The starting design is a 71-residue minibinder that lays a short strand, an acidic loop and two helices against its target, a bacterial NUDIX domain-containing protein.

Target sequence: MSYSNYKKKEPKNSTEQVSAGILVYRVNKKNKQIEVLLVHPGGPYWQNKDLKAWHIPKGGVVKGEDYLITAIREFEEETGLNLTKNDIKKLKYLYRVRSKGGKIVHIYFLNKDFKKDKFGTSKEYIEIEWPPSSGIKKIYPENDKVEYTDLETAKDKIIPYQLPALIRLEKLLKGET

Starting binder: MKIKTPSLDDYDDEDMIQFFMDVFESYLKQRLASSGGSSREEALEEYMKSLRRQFPDDDDLFDELERRLLQ

Here is the predicted structure of the unmutated complex.
Amino acid sequence: MSYSNYKKKEPKNSTEQVSAGILVYRVNKKNKQIEVLLVHPGGPYWQNKDLKAWHIPKGGVVKGEDYLITAIREFEEETGLNLTKNDIKKLKYLYRVRSKGGKIVHIYFLNKDFKKDKFGTSKEYIEIEWPPSSGIKKIYPENDKVEYTDLETAKDKIIPYQLPALIRLEKLLKGET
Amino acid sequence: MKIKTPSLDDYDDEDMIQFFMDVFESYLKQRLASSGGSSREEALEEYMKSLRRQFPDDDDLFDELERRLLQ
């Protein structure tokens, strides 16, 4: 690969690497703490990786698709949950974050208490050879867990580039903006 | 059923490098225990080929991982 493709210099507003997602939160009725809904990657490499592995459900913006529409579609695909018309009316823009590769992720937020028995897994899959070099390949859901996690614990579990979205949510809910 | 190519874009590079180094050490121990005549160098070569095949868009990360594992 020629080094003339300097990836670090990509324009910040490039739509080629744009994703959108939804950060769902609830206030736990018993202890009044903020909890956020995160998903965990599937497959044997991530099976025992809890810290810096969970993420806000999100996915790539397809050509001609509004960012909010993308966020809704990807949330439902990755969690198995469904948003009602009332849920959609309550979605608000929260923040944008940037992955290490320069992907911009636009994050909306919603206050909703989804019941655990409604949780699903990702409708997309990955194929992984495990153990390495074994020739043994299996298919896993791209995300294999959906959980509410208290906000302070979530800060340790979330992939690092998404942490600023949790901080922004916390400031918003505690009266700081 | 949609099958996607796995990607490491969402993860921190240093965290993933350390993680894959830990996975290699476990892989190496199992390989040496079950196969007489295997060397660390042979195990590393096969390990790196497997990773690059499975995560084809992440060769820069694997170049650094391999550099650290060769030391």
């Amino acid at each position: 690969m020629s080094y003339s493709n300097y990836k670090k210099k990509e324009p910040k507003n490039s739509t080629e690497q744009v994703s959108a997602g939804i950060l769902v939160y609830r206030v736990n009725k018993k202890n009044k703490q903020i909890e956020v809904l995160l998903v965990h990657p599937g497959g044997p490499y991530w099976q025992n990786k809890d810290l810096k592995a969970w993420h806000i459900p999100k996915g790539g913006v397809v050509k001609g698709e509004d960012y909010l529409i993308t966020a809704i579609r990807e949330f439902e695909e990755e969690t198995g949950l469904n948003l009602t018309k009332n849920d959609i009316k309550k979605l608000k823009y929260l923040y944008r974050v940037r992955s290490k590769g320069g992907k911009i992720v636009h994050i909306y937020f919603l206050n909703k208490d989804f019941k655990k028995d409604k949780f699903g897994t990702s409708k997309e899959y990955i194929e992984i050879e495990w153990p390495p070099s074994s020739g043994i390949k299996k298919i896993y859901p791209e995300n294999d867990k959906v959980e509410y996690t208290d906000l302070e614990t979530a800060k340790d579990k979330i992939i690092p580039y998404q942490l600023p979205a949790l901080i922004r949510l916390e400031k918003l809910l505690k009266g700081e903006t | 059923m949609k099958i996607k190519t796995p990607s490491l874009d969402d993860y921190d590079d240093e965290d993933m490098i350390q993680f894959f180094m830990d996975v290699f050490e476990s892989y190496l121990k199992q390989r040496l225990a079950s196969s007489g005549g295997s060397s660390r160098e042979e195990a590393l070569e096969e390990y790196m080929k497997s990773l690059r095949r499975q995560f084809p868009d992440d060769d820069d990360l694997f170049d650094e991982l391999e550099r650290r594992l060769l030391q």

The binder's strand pairs with the target's backbone at Tyr125, and its loop reaches toward the target's Lys58 and Lys103. The helices lie over the target's Tyr45 and Trp46 and the stretch from Ile128 to Ser133. All structures here are modeled, so every effect on binding is a prediction, not a measurement.

It is through D9S and S50T that the binder is first modified, and its predicted affinity rises. In the binder's loop, Asp9 hydrogen-bonds to the target's Ser99 and Gly101 and forms a salt bridge with Lys103, whereas serine only grazes that patch. In the second helix, Thr50 gives up serine's hydrogen bond to the target's Glu129 but adds one to Ser133, still resting against Pro132. Neither swap can be credited alone, and both carry forward.

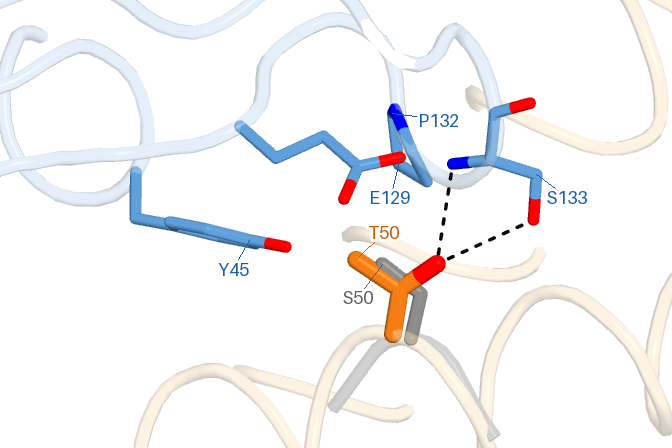
S50T is shown with the target's Glu129, Pro132 and Ser133, with the old side chain in gray, the new one in orange and target residues in blue. These views use one predicted model apiece and draw its polar contacts as dashes; the text goes by what most predictions agree on, which may be fewer bonds.

Per the model, Y11E with R53S probably impairs recognition of the target. Glu11 still meets the target's Ile159, but it sets a charge where a ring lay against that nonpolar side chain. Ser53, in the second helix, loses arginine's salt bridge to the target's Glu129. Either change could be costly, and the mutant is dropped.

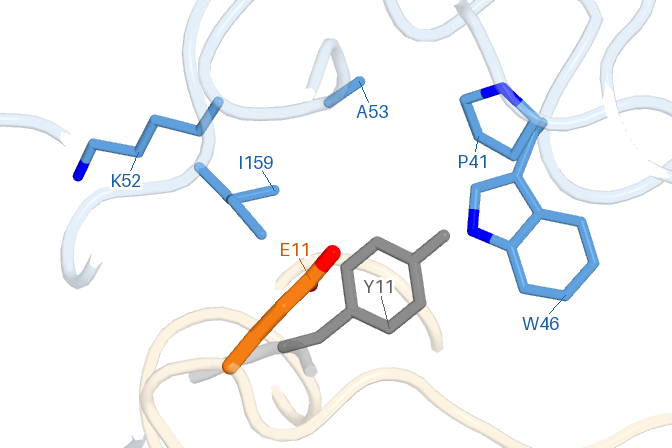
Y11E is shown with the target's Trp46, Lys52 and Ile159.

Here's what D60S is predicted to do: it keeps affinity about the same. Asp60, in the binder's third helix, only brushes the target's Tyr6 and Lys9, and serine brushes just Tyr6. There seems little to gain or lose here, so Asp60 stays.

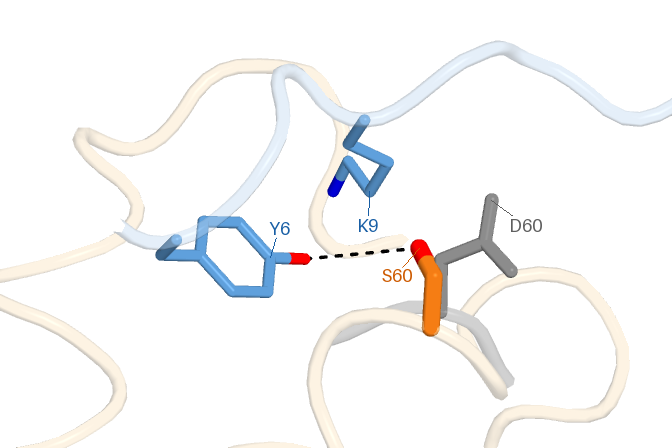
D60S is shown with the target's Tyr6 and Lys9.

With D15S in the binder, the computed verdict is worse binding. Asp15, in the first helix, forms a salt bridge with the target's Lys49 and lies against Lys52. Serine, short and neutral, holds on to neither. This lysine-bearing loop appears to favor an acidic partner, and Asp15 is kept.

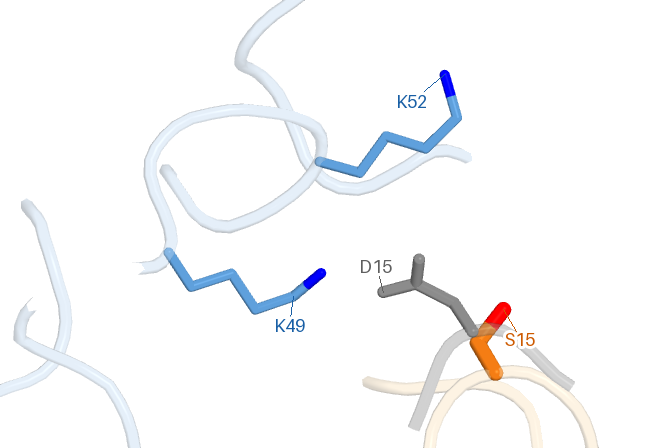
D15S is shown with the target's Lys49 and Lys52.

Introducing P6D decreases the predicted affinity. Pro6, just past the binder's strand, rests on the target's Ile126. Aspartate gives up that nonpolar contact and brings a negative charge close to the target's Glu142. Repulsion plausibly adds to the cost of losing proline's ring, and the swap is discarded.

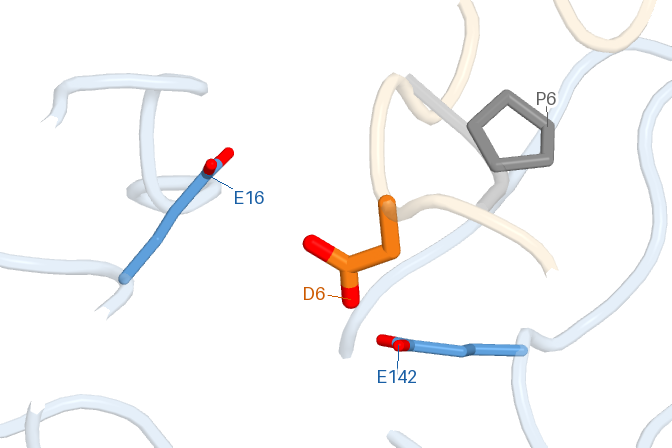
P6D is shown with the target's Glu16 and Glu142, with the old binder laid onto the new pose.

The next mutant carries Y47F and Q54N, both in the second helix, and its modeled affinity rises. Without its hydroxyl, the ring at 47 moves from the target's Pro132 to Trp130, a natural partner for phenylalanine. Gln54 hydrogen-bonds to the target's backbone at Glu127 and Glu129. The shorter Asn54 keeps the Glu129 bond and the contact with Ile128, and it also nestles against Tyr45 and hydrogen-bonds to it. Either swap may drive the gain, and both join the best design so far.

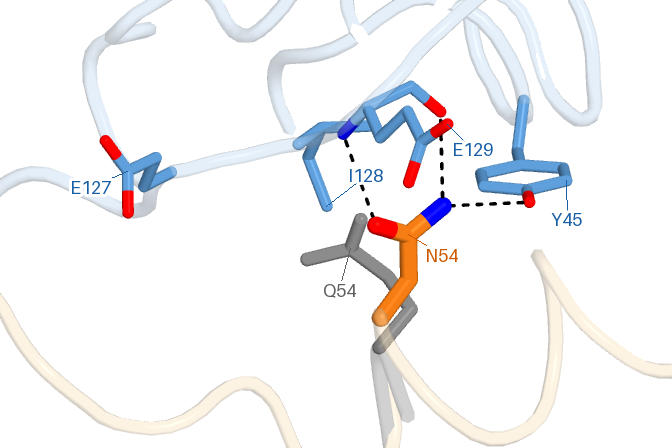
Q54N is shown with the target's Tyr45, Glu127, Ile128 and Glu129.

According to the model, D10E probably leaves recognition intact. Like aspartate, glutamate in this loop position forms salt bridges with the target's Lys58 and Lys103 and a hydrogen bond to Tyr161. The site seems to accept either length of acid. With no clear gain, Asp10 remains.

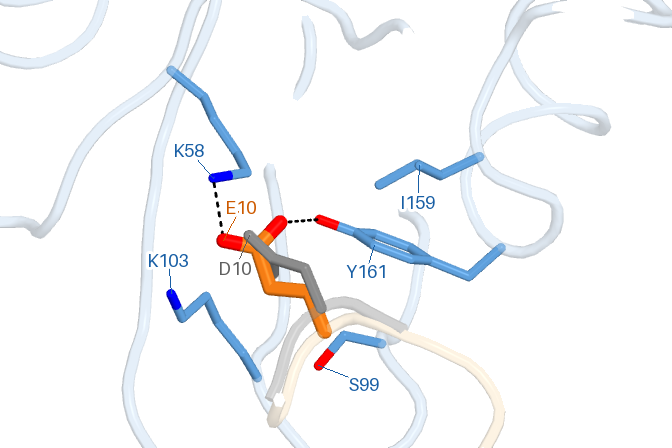
D10E is shown with the target's Lys58, Lys103 and Tyr161.

As for I3A, it lowers the predicted affinity. From the binder's strand, Ile3 spans the target's Ile126 and Ile139, but alanine reaches only Ile126. The backbone hydrogen bond between the binder's Lys2 and the target's Tyr125 also disappears. A large nonpolar side chain probably helps hold the paired strands together, so Ile3 stays.

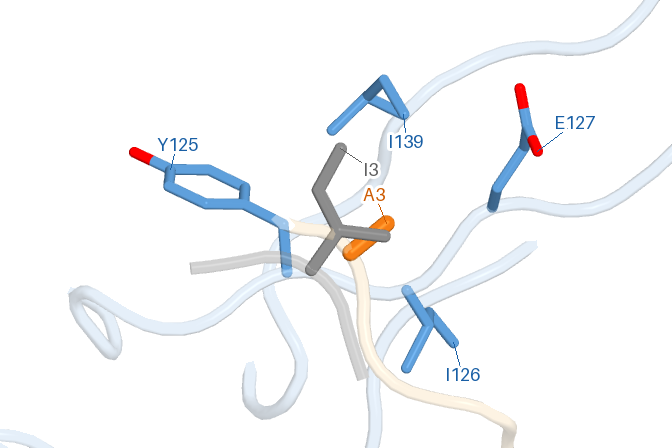
I3A is shown with the target's Tyr125, Ile126 and Ile139.

For Y27K together with F55M, computed binding worsens. In the first helix, Tyr27 lies against the target's Pro132, while lysine leans on Trp130 instead, and the binder's Phe47 loses its contact with that tryptophan. Met55, just beyond the second helix, touches the target's Tyr45 and Trp46 as phenylalanine does. Trading rigid rings for flexible chains may loosen the fit, though the two effects cannot be separated. Neither swap is kept.

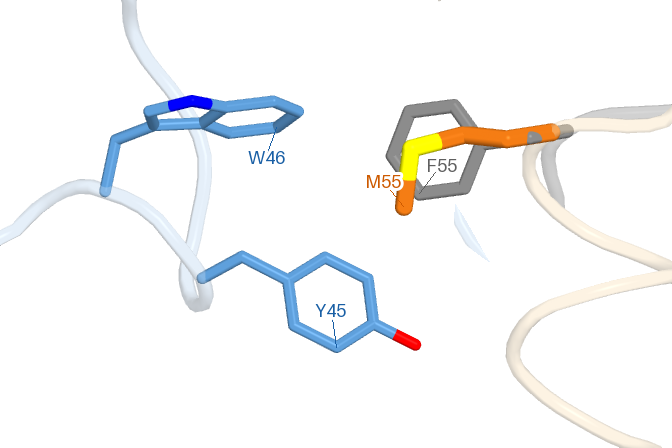
F55M is shown with the target's Tyr45 and Trp46.

Introducing Q71S leaves the expected affinity essentially unchanged. This is the binder's C-terminal residue, and neither glutamine nor serine makes lasting contact with the target. The best design so far keeps Gln71.

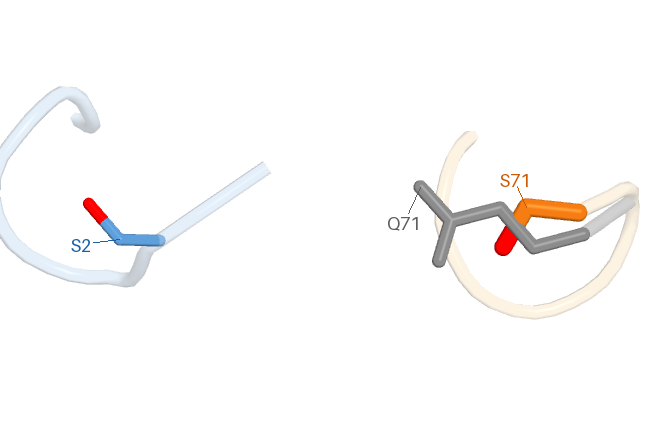
Q71S is shown with the target's Ser2.

When the binder is modified through P6L and Q18N, its predicted affinity falls. Leu6 keeps proline's contact with the target's Ile126 and extends to Ile128, while position 18, in the first helix, stays clear of the target either way. These contacts do not explain the decline. Since aspartate at 6 also fares worse, proline's backbone rigidity may matter, but Q18N could contribute here. The pair is set aside.

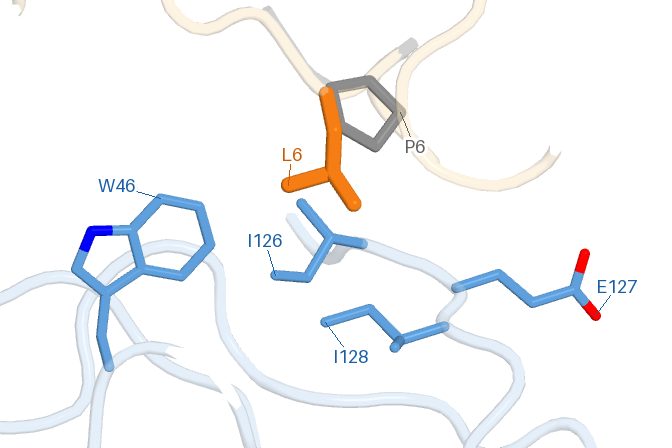
P6L is shown with the target's Trp46, Ile126 and Ile128.

Per the model, L51Y probably impairs recognition severely. Leu51, in the second helix, sits against the target's Tyr45. Tyrosine touches Pro132 as well, but the whole binder shifts, and its Phe19, Glu46 and Phe47 lose their respective contacts with the target's Trp46, Ser133 and Trp130. The ring is likely too bulky for this space, so one added contact comes at the expense of the wider fit. Leu51 is retained.

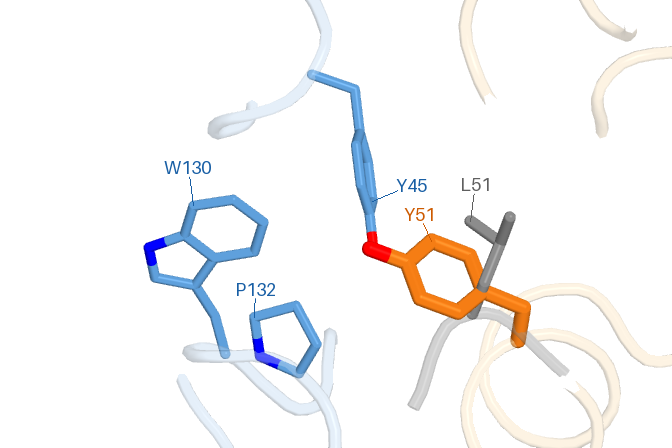
L51Y is shown with the target's Tyr45, Trp130 and Pro132.

Here's what F19H does in the model: it raises affinity. Phe19, in the first helix, lies against the target's Tyr45, Trp46 and Lys49. Histidine keeps the Lys49 contact and trades the aromatic packing for a hydrogen bond to the backbone of Tyr45. Nearby, the binder's Asp13 forms a salt bridge with the target's Lys100. A ring that can satisfy a backbone polar group seems to suit this spot, and His19 enters the best design so far.

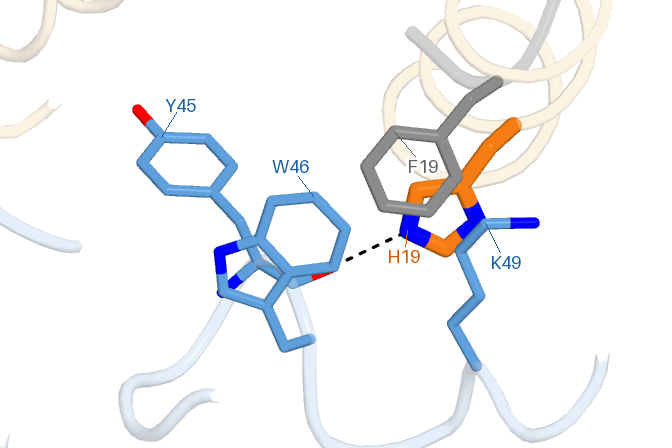
F19H is shown with the target's Tyr45, Trp46 and Lys49.

With D10E and M48I, the predicted verdict is steady binding. Glu10 again preserves the links to the target's Lys58, Lys103 and Tyr161, though it lacks aspartate's contact with Ile159. Position 48, in the second helix, engages the target as neither methionine nor isoleucine. The result fits the earlier tolerance for either acid, and neither swap is adopted.

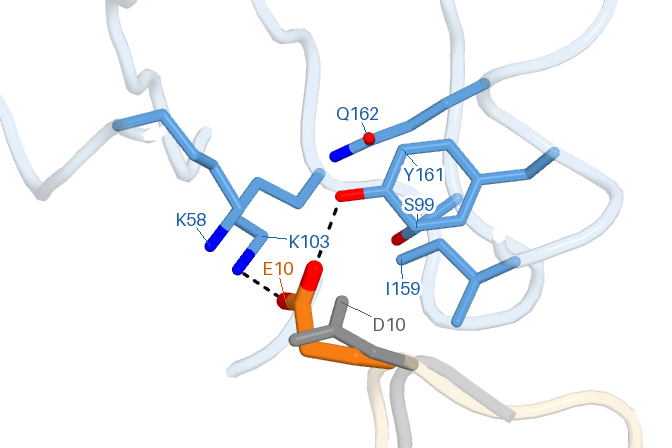
D10E is shown with the target's Lys58, Lys103, Ile159 and Tyr161.

Introducing L8F and D13E decreases the modeled affinity. In the binder's loop, Phe8 meets the target's Trp46 just as leucine does. Glu13, in the first helix, keeps aspartate's charge yet loses its salt bridge to the target's Lys100. The binder's Asp10 also loses its hydrogen bond to the target's Tyr161. The longer acid or the larger ring may unsettle this stretch, and the mutant is dropped.

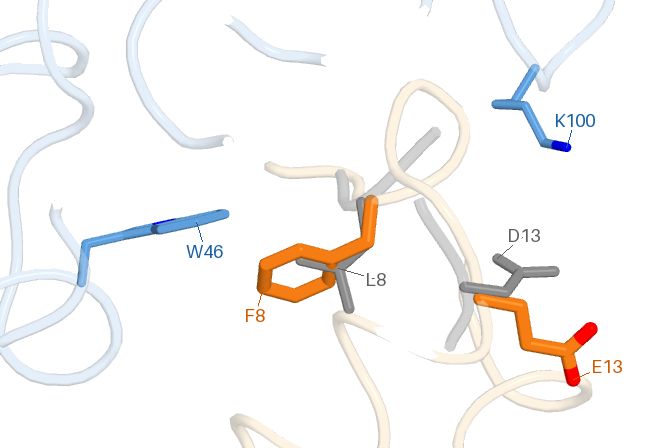
L8F and D13E are shown with the target's Trp46 and Lys100.

The best design overall carries D9S, F19H, Y47F, S50T and Q54N. It is predicted to bind far better than the starting design, and its interface is modeled with confidence.

Final binder: MKIKTPSLSDYDDEDMIQHFMDVFESYLKQRLASSGGSSREEALEEFMKTLRRNFPDDDDLFDELERRLLQ

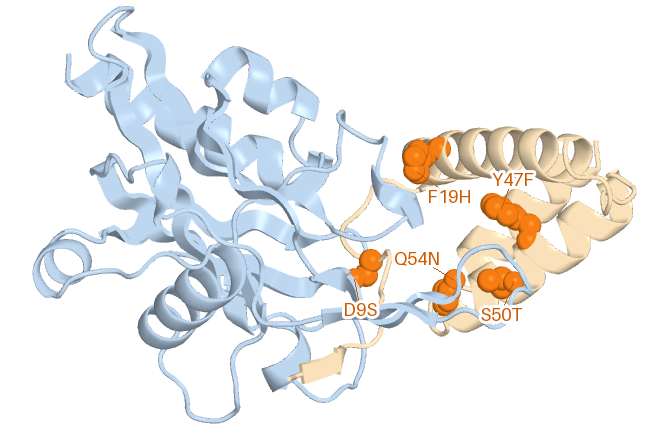
The whole final complex is shown with the target in pale blue, the binder in pale orange and the side chains that differ from the start as orange spheres.

For this target, the predictions favor a binder strand paired with the target's Tyr125, with a large nonpolar residue at 3 covering Ile126 and Ile139, followed by proline at 6. They also favor acids facing the target's lysines: aspartate or glutamate at 10 for Lys58 and Lys103, Asp15 for Lys49, and possibly Asp13 for Lys100.

Around the target's Tyr45, the favored partners are a compact leucine at 51 and a hydrogen-bonding histidine at 19. The binder's Ser9, Phe47, Thr50 and Asn54 are favored too, though their support comes only from paired swaps. On similarly shared evidence, its Leu8, Tyr11, Tyr27, Arg53 and Phe55 look worth keeping, while the swaps tried at 48, 60 and 71 make little difference.

The models argue against placing an acid near the target's Glu142, cutting back the side chain at 3, removing the charge at 15 and, above all, fitting a bulky ring at 51.